The starting design is a nanobody that sits against the helices of a tetratricopeptide repeat protein, touching it with all three CDR loops.

Target sequence: MRYERAHGGTEEYYSHGTPAERWERAQLFFGAREYTAAARVLAGLVEETPEQTGPRLLLARAYYHSAQLRRAETELRIIVERDPVEHYARLMLGRTLERQGRHTEAGPHLRIASALTGDFPQD

Starting nanobody: QWQLVESGGGLVQAGGSLRLSCTASGFTVSFSDMGWYRQTAGNEREWVAFILFGGFTGYADSVKGRFTISRDNAKNTVYLQMNSLKPEDTAVYYCAASSFDSDDLSWGQGTPVTVSS

The two are predicted to dock like this:
């Protein structure tokens, strides 16, 4: 990975800075489509501030986009359990289950997400 | 069904400004991560700026401080305000989008920008 090679892939690089600085860095990684690097930074943030939904949702998205689907599912279930009406997490959970071929399990989550937004997220 | 249409490109002298627009149809920009890329002949497309669906913006080092990305959800449009333009900014500029739950990019057709010295 570009960032890992340039910085030697050390844990200190991914844990360096204040929580706010790391949150910003994770979003820069995510926007640059460096999903594995974003996930490494976000995992540390989520461990330090486990109650915050923002970092956890972005972590789940980073796992989703790097095909770490079981890890994404784990984080999304935590969000949905705490806040059953968090529609973004509900949508992502349904999508994550779909990518795993678990369509029967995905359906209820996708229907709930649609009801919460008033939109049906389909192509 | 997803369509992105860029506009606002053209010829401008060094030090000048342009504002590019990217209007989306078939999807809502507020559920999308949006970005601007540029490409010169013989080179790969280069990331310029992005705006995540949560509102966070990021910029390539080469444009930081000179370019600003913004979003108008009511018009379903993303903008790139380009100030202090340099000849090195000459490129075809592309708008790109994906929903927050997808990593596939949809691309516009591009709008050419030429910065003369």
């Amino acid at each position: 990975m570009r960032y890992e090679r340039a910085h030697g892939g050390t844990e200190e690089y991914y844990s360096h800075g204040t929580p706010a600085e790391r949150w910003e860095r994770a979003q820069l990684f995510f926007g640059a489509r460096e999903y594995t690097a974003a996930a490494r930074v976000l995992a540390g943030l989520v461990e330090e501030t486990p109650e915050q939904t923002g970092p956890r949702l972005l972590l789940a998205r980073a796992y989703y986009h790097s095909a770490q689907l079981r890890r994404a599912e784990t984080e999304l279930r935590i969000i949905v359990e705490r806040d059953p009406v968090e529609h973004y997490a509900r949508l992502m959970l349904g999508r994550t289950l779909e990518r795993q071929g678990r369509h029967t399990e995905a359906g209820p989550h996708l229907r709930i997400a649609s009801a919460l937004t008033g939109d049906f997220p389909q192509d | 069904q997803w369509q992105l249409v860029e506009s606002g490109g053209g010829l401008v002298q060094a030090g000048g400004s342009l504002r590019l627009s990217c209007t989306a149809s078939g999807f809502t920009v507020s559920f999308s991560d949006m970005g601007w890329y540029r490409q010169t002949a013989g080179n790969e497309r280069e990331w310029v700026a992005f705006i995540l669906f949560g509102g966070f913006t990021g910029y390539a080092d080469s444009v930081k401080g000179r370019f600003t990305i913004s979003r108008d959800n009511a018009k379903n449009t993303v903008y790139l305000q380009m100030n202090s333009l340099k000849p090195e900014d000459t490129a075809v500029y592309y708008c790109a989008a994906s929903s927050f739950d997808s990593d596939d990019l949809s691309w516009g057709q591009g709008t050419p920008v030429t910065v003369s010295s």

Numbering runs sequentially along each chain, without an antibody scheme. In CDR1, Phe31 rests on target Tyr88 and Asp33 pairs with target Arg61. CDR2 lays hydrophobic side chains along the target's Glu24 to Gly31 stretch and against its Arg61 and Tyr88. CDR3 puts Phe100 beside target Leu91 and Met92, and Asp101 against target Arg95. All structures and outcomes here are computed predictions, and none comes from an experiment.

The first round puts glutamate in place of Phe100, and predicted binding is essentially unchanged. The ring's packing against target Arg61, Tyr88, Leu91 and Met92 gives way to a salt bridge with Arg61 and hydrogen bonds to Tyr64, His65 and Tyr88. The polar gains may offset the lost packing. The start remains the baseline, the design each new round builds on.

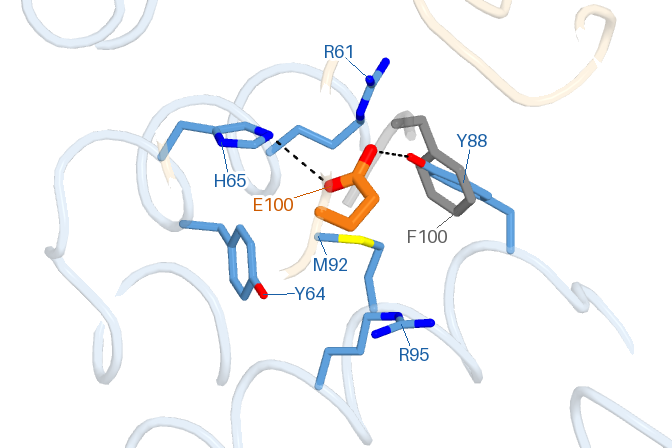
Glutamate in place of Phe100, with the old side chain gray, the new one orange and target residues, including Arg61, His65 and Tyr88, blue. Dashes in these pictures mark polar contacts in a single prediction; only those that persist from model to model count as bonds in the text.

Lysine in place of Phe56 is predicted to diminish binding. The phenylalanine lies against target Glu24, Gln27 and Leu28. Lysine keeps Gln27 and forms a salt bridge with Glu24, but it loses Leu28 and the nanobody shifts. The charge pair apparently cannot replace the ring.

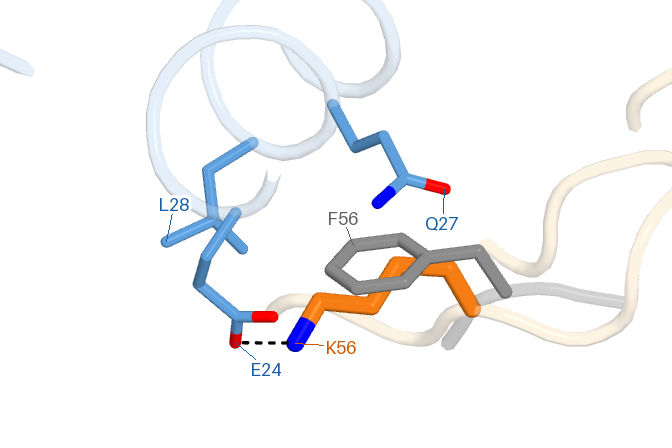
Lysine in place of Phe56, beside target Glu24, Gln27 and Leu28.

With arginine in place of Phe50, the predicted effect is positive. The old ring contacts target Leu28 and Gly31, whereas arginine only grazes Gln27 and Gly31, so local contacts hardly explain the gain. It may arise elsewhere: binder Phe53 reaches target Leu91 and binder Arg71 hydrogen-bonds to target Tyr88, although some CDR3 packing is lost. Arg50 joins the baseline.

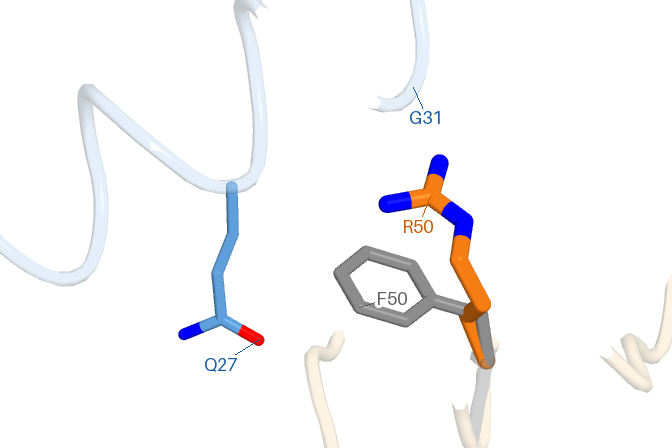
Arginine in place of Phe50, near target Gln27 and Gly31.

Glutamate in place of Asp103 is disfavored by the calculation. Both residues hydrogen-bond to target Arg33 and Tyr35, and the longer glutamate adds packing against both and a salt bridge to Arg33. These richer contacts do not account for the result, and Asp103 stays.

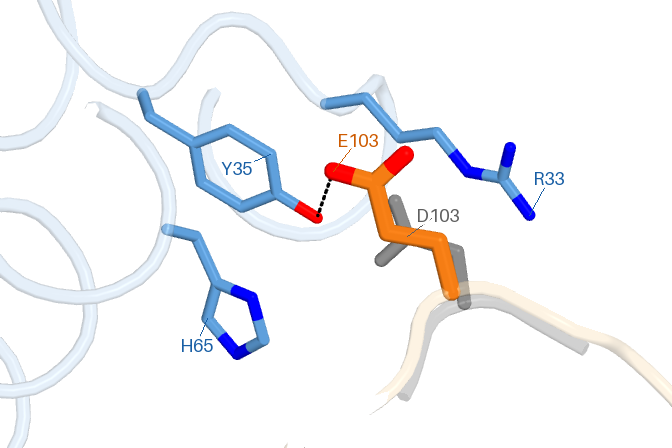
Glutamate in place of Asp103, with target Arg33, Tyr35 and His65.

The next round combines asparagine in place of Ser32, phenylalanine in place of Arg50 and isoleucine in place of Thr57. The predicted effect is about neutral. Phe50 regains target Leu28 and Gly31, while the other two new residues make no lasting contact. In a shifted pose, binder Trp47 and Phe56 gain packing, but binder Phe31 leaves target Leu91, Thr117 and Phe120. These changes may cancel out, and the baseline stands.

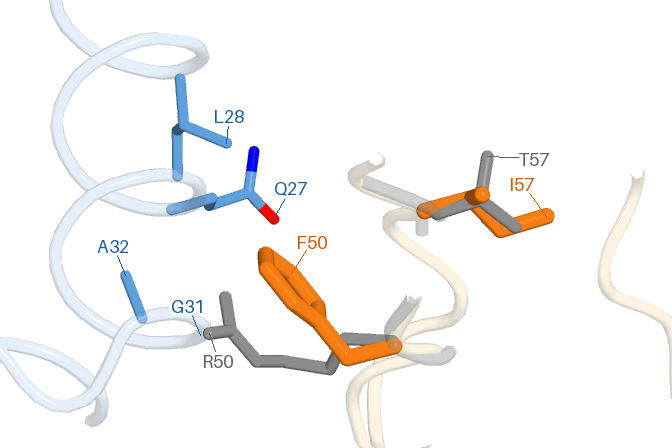
Phenylalanine in place of Arg50 and isoleucine in place of Thr57, near target Gln27, Leu28 and Gly31.

Together, aspartate in place of Phe31, glutamate in place of Asp101 and aspartate in place of Ser102 are predicted to diminish binding sharply. In the baseline, Phe31 nestles among target Leu91, Thr117, Asp119, Phe120 and Pro121, Asp101 pairs with target Arg95, and Ser102 brushes target His65. The variant cannot be placed reliably. Putting a charge in Phe31's largely nonpolar site is a plausible cause, but the round does not isolate it.

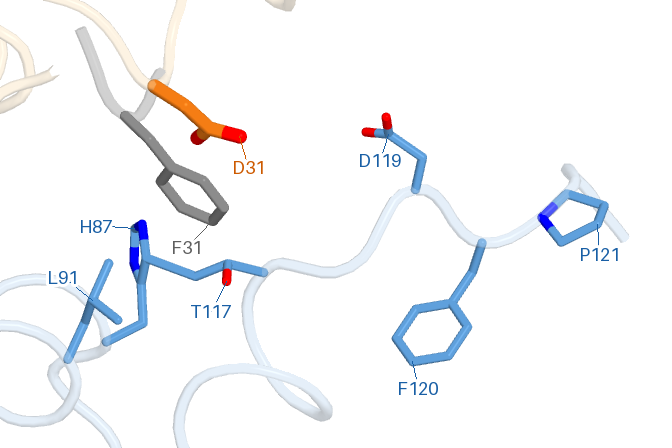
Aspartate in place of Phe31, with target Leu91, Thr117 and Phe120.

Arginine in place of Ser30, glycine in place of Ser32 and phenylalanine in place of Gly58 are jointly predicted to boost binding. Where Ser30 only skims target Tyr88, Arg30 leans on target Thr117 and pairs with Asp119. Phe58 covers target Glu24, Gln27 and Leu28, a surface glycine scarcely reaches, and position 32 still has no stable contact. Either larger side chain could be contributing, and all three substitutions carry forward.

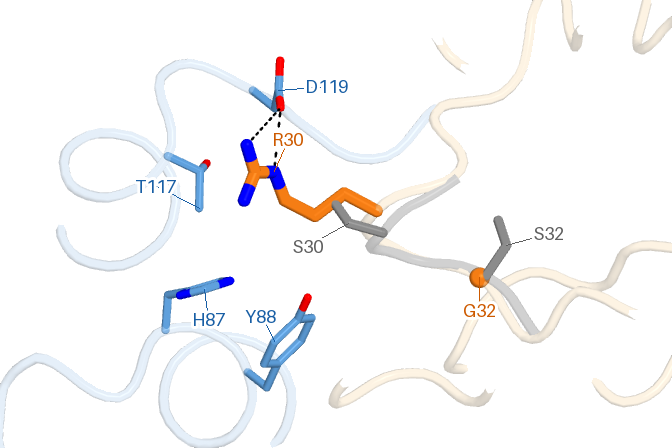
Arginine in place of Ser30 and glycine in place of Ser32, with target Tyr88, Thr117 and Asp119.

For isoleucine in place of Leu52, the predicted effect is negative. The side chain trades target Leu58 for target Phe30. Elsewhere, binder Trp47 and Arg50 gain contacts, but CDR1 loses packing on target Thr117 and Leu91, and binder Arg71 loses its hydrogen bond. Branching nearer the backbone may fit this spot less well.

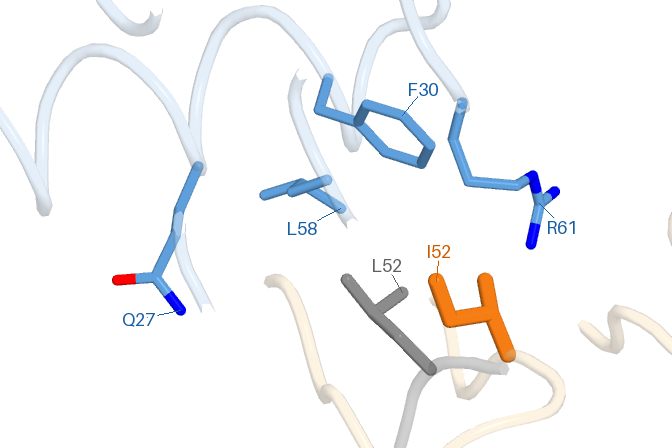
Isoleucine in place of Leu52, among target Phe30, Leu58 and Arg61.

Glutamate in place of Arg30 is favored by the calculation. The residue leaves target Thr117 and Asp119 to hydrogen-bond with target His87 and lie against Tyr88. The charge reversal probably works because the side chain finds different partners. Glu30 enters the baseline.

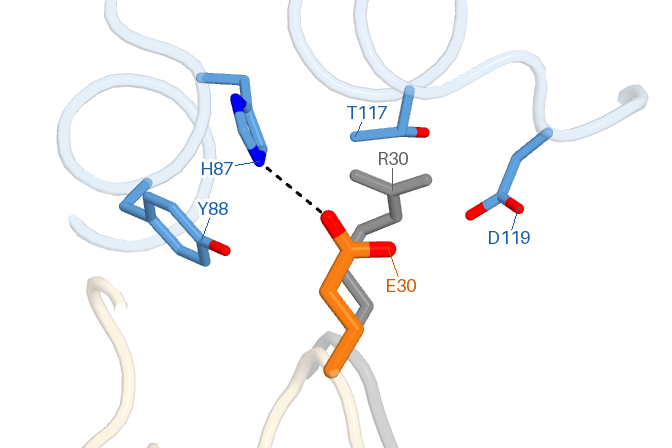
Glutamate in place of Arg30, with target His87, Tyr88, Thr117 and Asp119.

Arginine in place of the binder's Gly54 has a strongly negative predicted effect. The glycine just touches target Leu57 and Tyr88, and with arginine no dependable complex emerges. There may be too little room, or the loop may need glycine's flexibility.

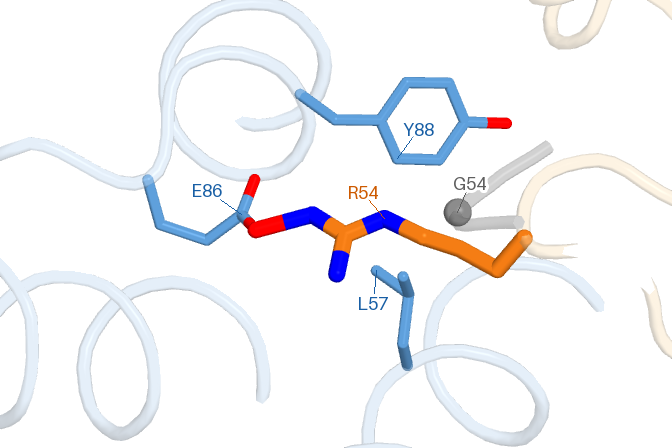
Arginine in place of binder Gly54, with target Leu57, Glu86 and Tyr88.

Glutamate in place of Phe53 is heavily disfavored by the calculation. The ring spans target Arg61, Tyr88, Leu91 and Met92, of which glutamate keeps only Tyr88. The nanobody moves, and its Glu30 and Phe31 lose contacts too. Despite the nearby arginine, this site seems to need a broad hydrophobic face.

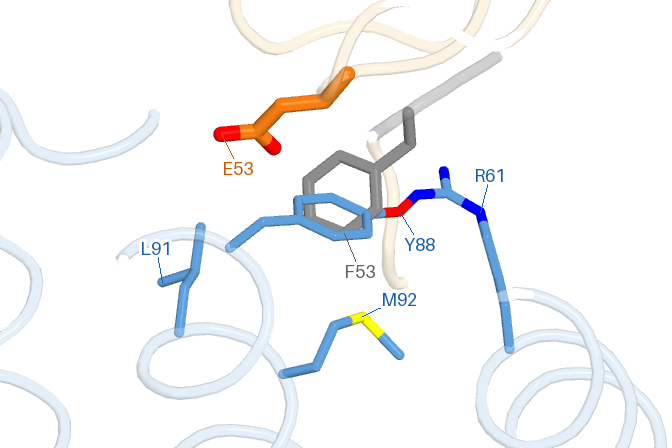
Glutamate in place of Phe53, beside target Arg61, Tyr88, Leu91 and Met92.

Serine in place of Glu30, phenylalanine in place of Arg50 and glutamate in place of Asp104 are together predicted to diminish binding greatly. Ser30 gives up the hydrogen bond to target His87, Phe50 lacks the one Arg50 now makes to target Gln27, and position 104 loses a faint contact with target Arg33. The missing hydrogen bonds may matter, though no single substitution can be blamed.

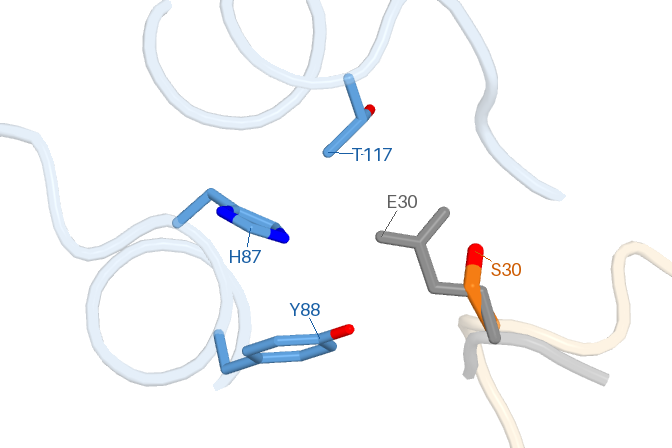
Serine in place of Glu30, near target His87, Tyr88 and Thr117.

Another round brings histidine in place of Tyr59, leucine in place of Asp101 and asparagine in place of Asp103. The predicted effect is large and negative. Leu101 lies against target Tyr64, Met92 and Arg95 but cannot keep the salt bridge to Arg95. Asn103 adds hydrogen bonds to target Arg33 and His65, and position 59 remains peripheral. The pose changes and CDR1 loses contacts. Removing two acids beside target arginines may be responsible.

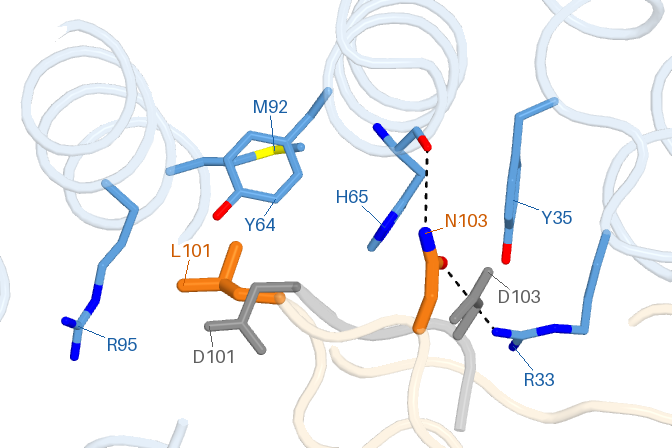
Leucine in place of Asp101 and asparagine in place of Asp103, with target Arg33, His65 and Arg95.

Glycine in place of Phe58 is predicted to diminish binding. The ring's contacts, by now with target Trp23, Glu24 and Gln27, disappear, and binder Trp47, Arg50 and Leu52 also lose partners. This lone reversal suggests that Phe58 contributes in its own right.

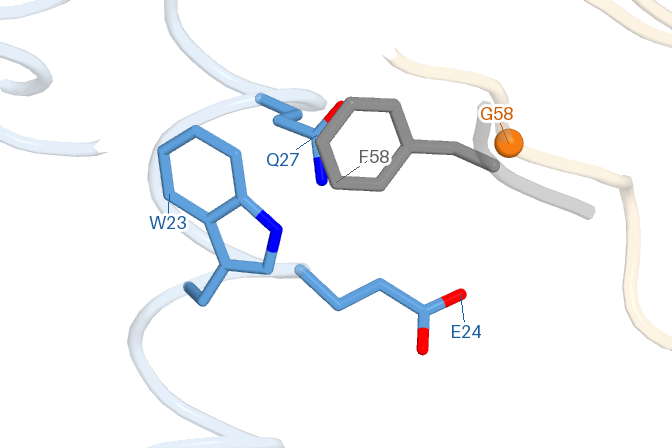
Glycine in place of Phe58, with target Trp23, Glu24 and Gln27.

Tyrosine in place of Phe58, phenylalanine in place of Tyr59 and alanine in place of Phe100 are strongly disfavored by the calculation. No trustworthy pose is available for comparison. Alanine is probably too small to reproduce Phe100's packing against target Leu91, Met92 and Arg95, but the other substitutions could also contribute.

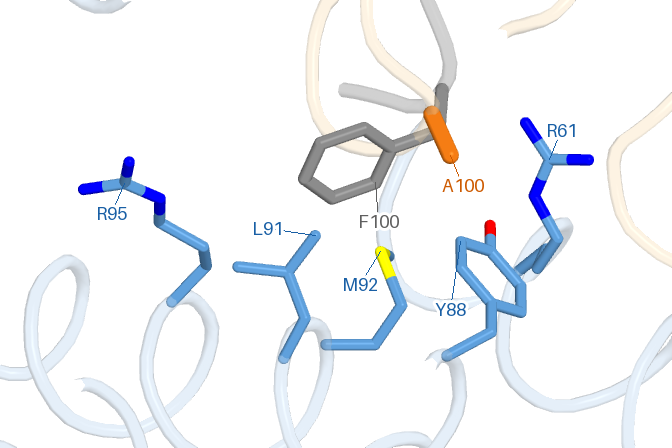
Alanine in place of Phe100, with target Leu91, Met92 and Arg95.

Isoleucine in place of Phe100 is predicted to diminish binding substantially. It keeps target Met92 and the backbone hydrogen bond to His65, but loses the one to Arg61, and its packing moves from Leu91 and Arg95 to Arg61 and Tyr88. The nanobody shifts and sheds CDR1 contacts. Since glutamate is tolerated here in the starting design, shape and specific contacts seem to matter more than hydrophobicity alone.

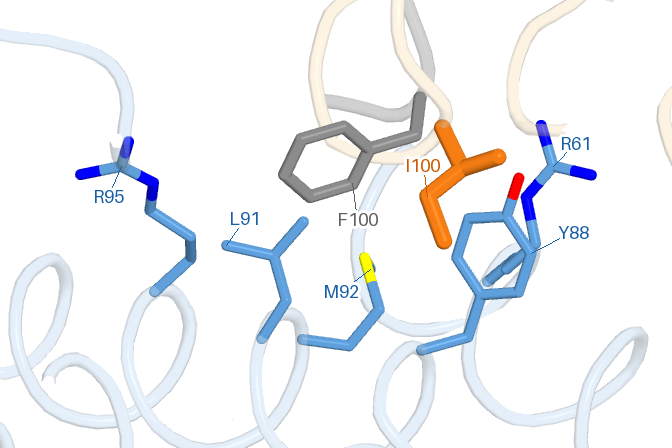
Isoleucine in place of Phe100, among target Arg61, Tyr88, Leu91, Met92 and Arg95.

The best design overall carries glutamate in place of Ser30, glycine in place of Ser32, arginine in place of Phe50 and phenylalanine in place of Gly58. It is predicted to bind far better than the start, with a confidently modelled interface.

Final nanobody: QWQLVESGGGLVQAGGSLRLSCTASGFTVEFGDMGWYRQTAGNEREWVARILFGGFTFYADSVKGRFTISRDNAKNTVYLQMNSLKPEDTAVYYCAASSFDSDDLSWGQGTPVTVSS

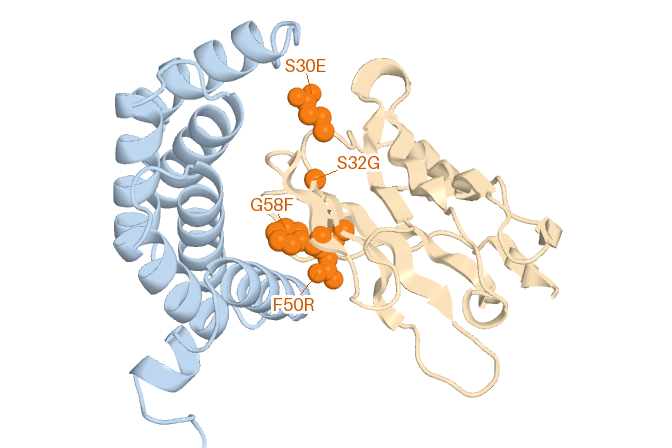
The final complex, with the target pale blue, the binder pale orange and side chains that differ from the start as orange spheres.

Against this target, the predictions favor aromatic side chains on two patches. Binder Phe31, Phe53 and Phe100 surround the target's Leu91 region, while Phe56 and Phe58 cover the area around its Trp23, and Leu52 reaches target Leu58. Polar partners complete the interface: glutamate at binder position 30 for target His87, arginine at 50 for target Gln27, and aspartates at 33, 101 and 103 beside target Arg61, Arg95 and Arg33, respectively.

The calculations argue against glutamate at binder position 53, lysine at 56, arginine at 54 and removing the ring at 58. They also disfavor conservative-looking substitutions, namely isoleucine at 52 or 100 and glutamate at 103, the last even though it adds a salt bridge.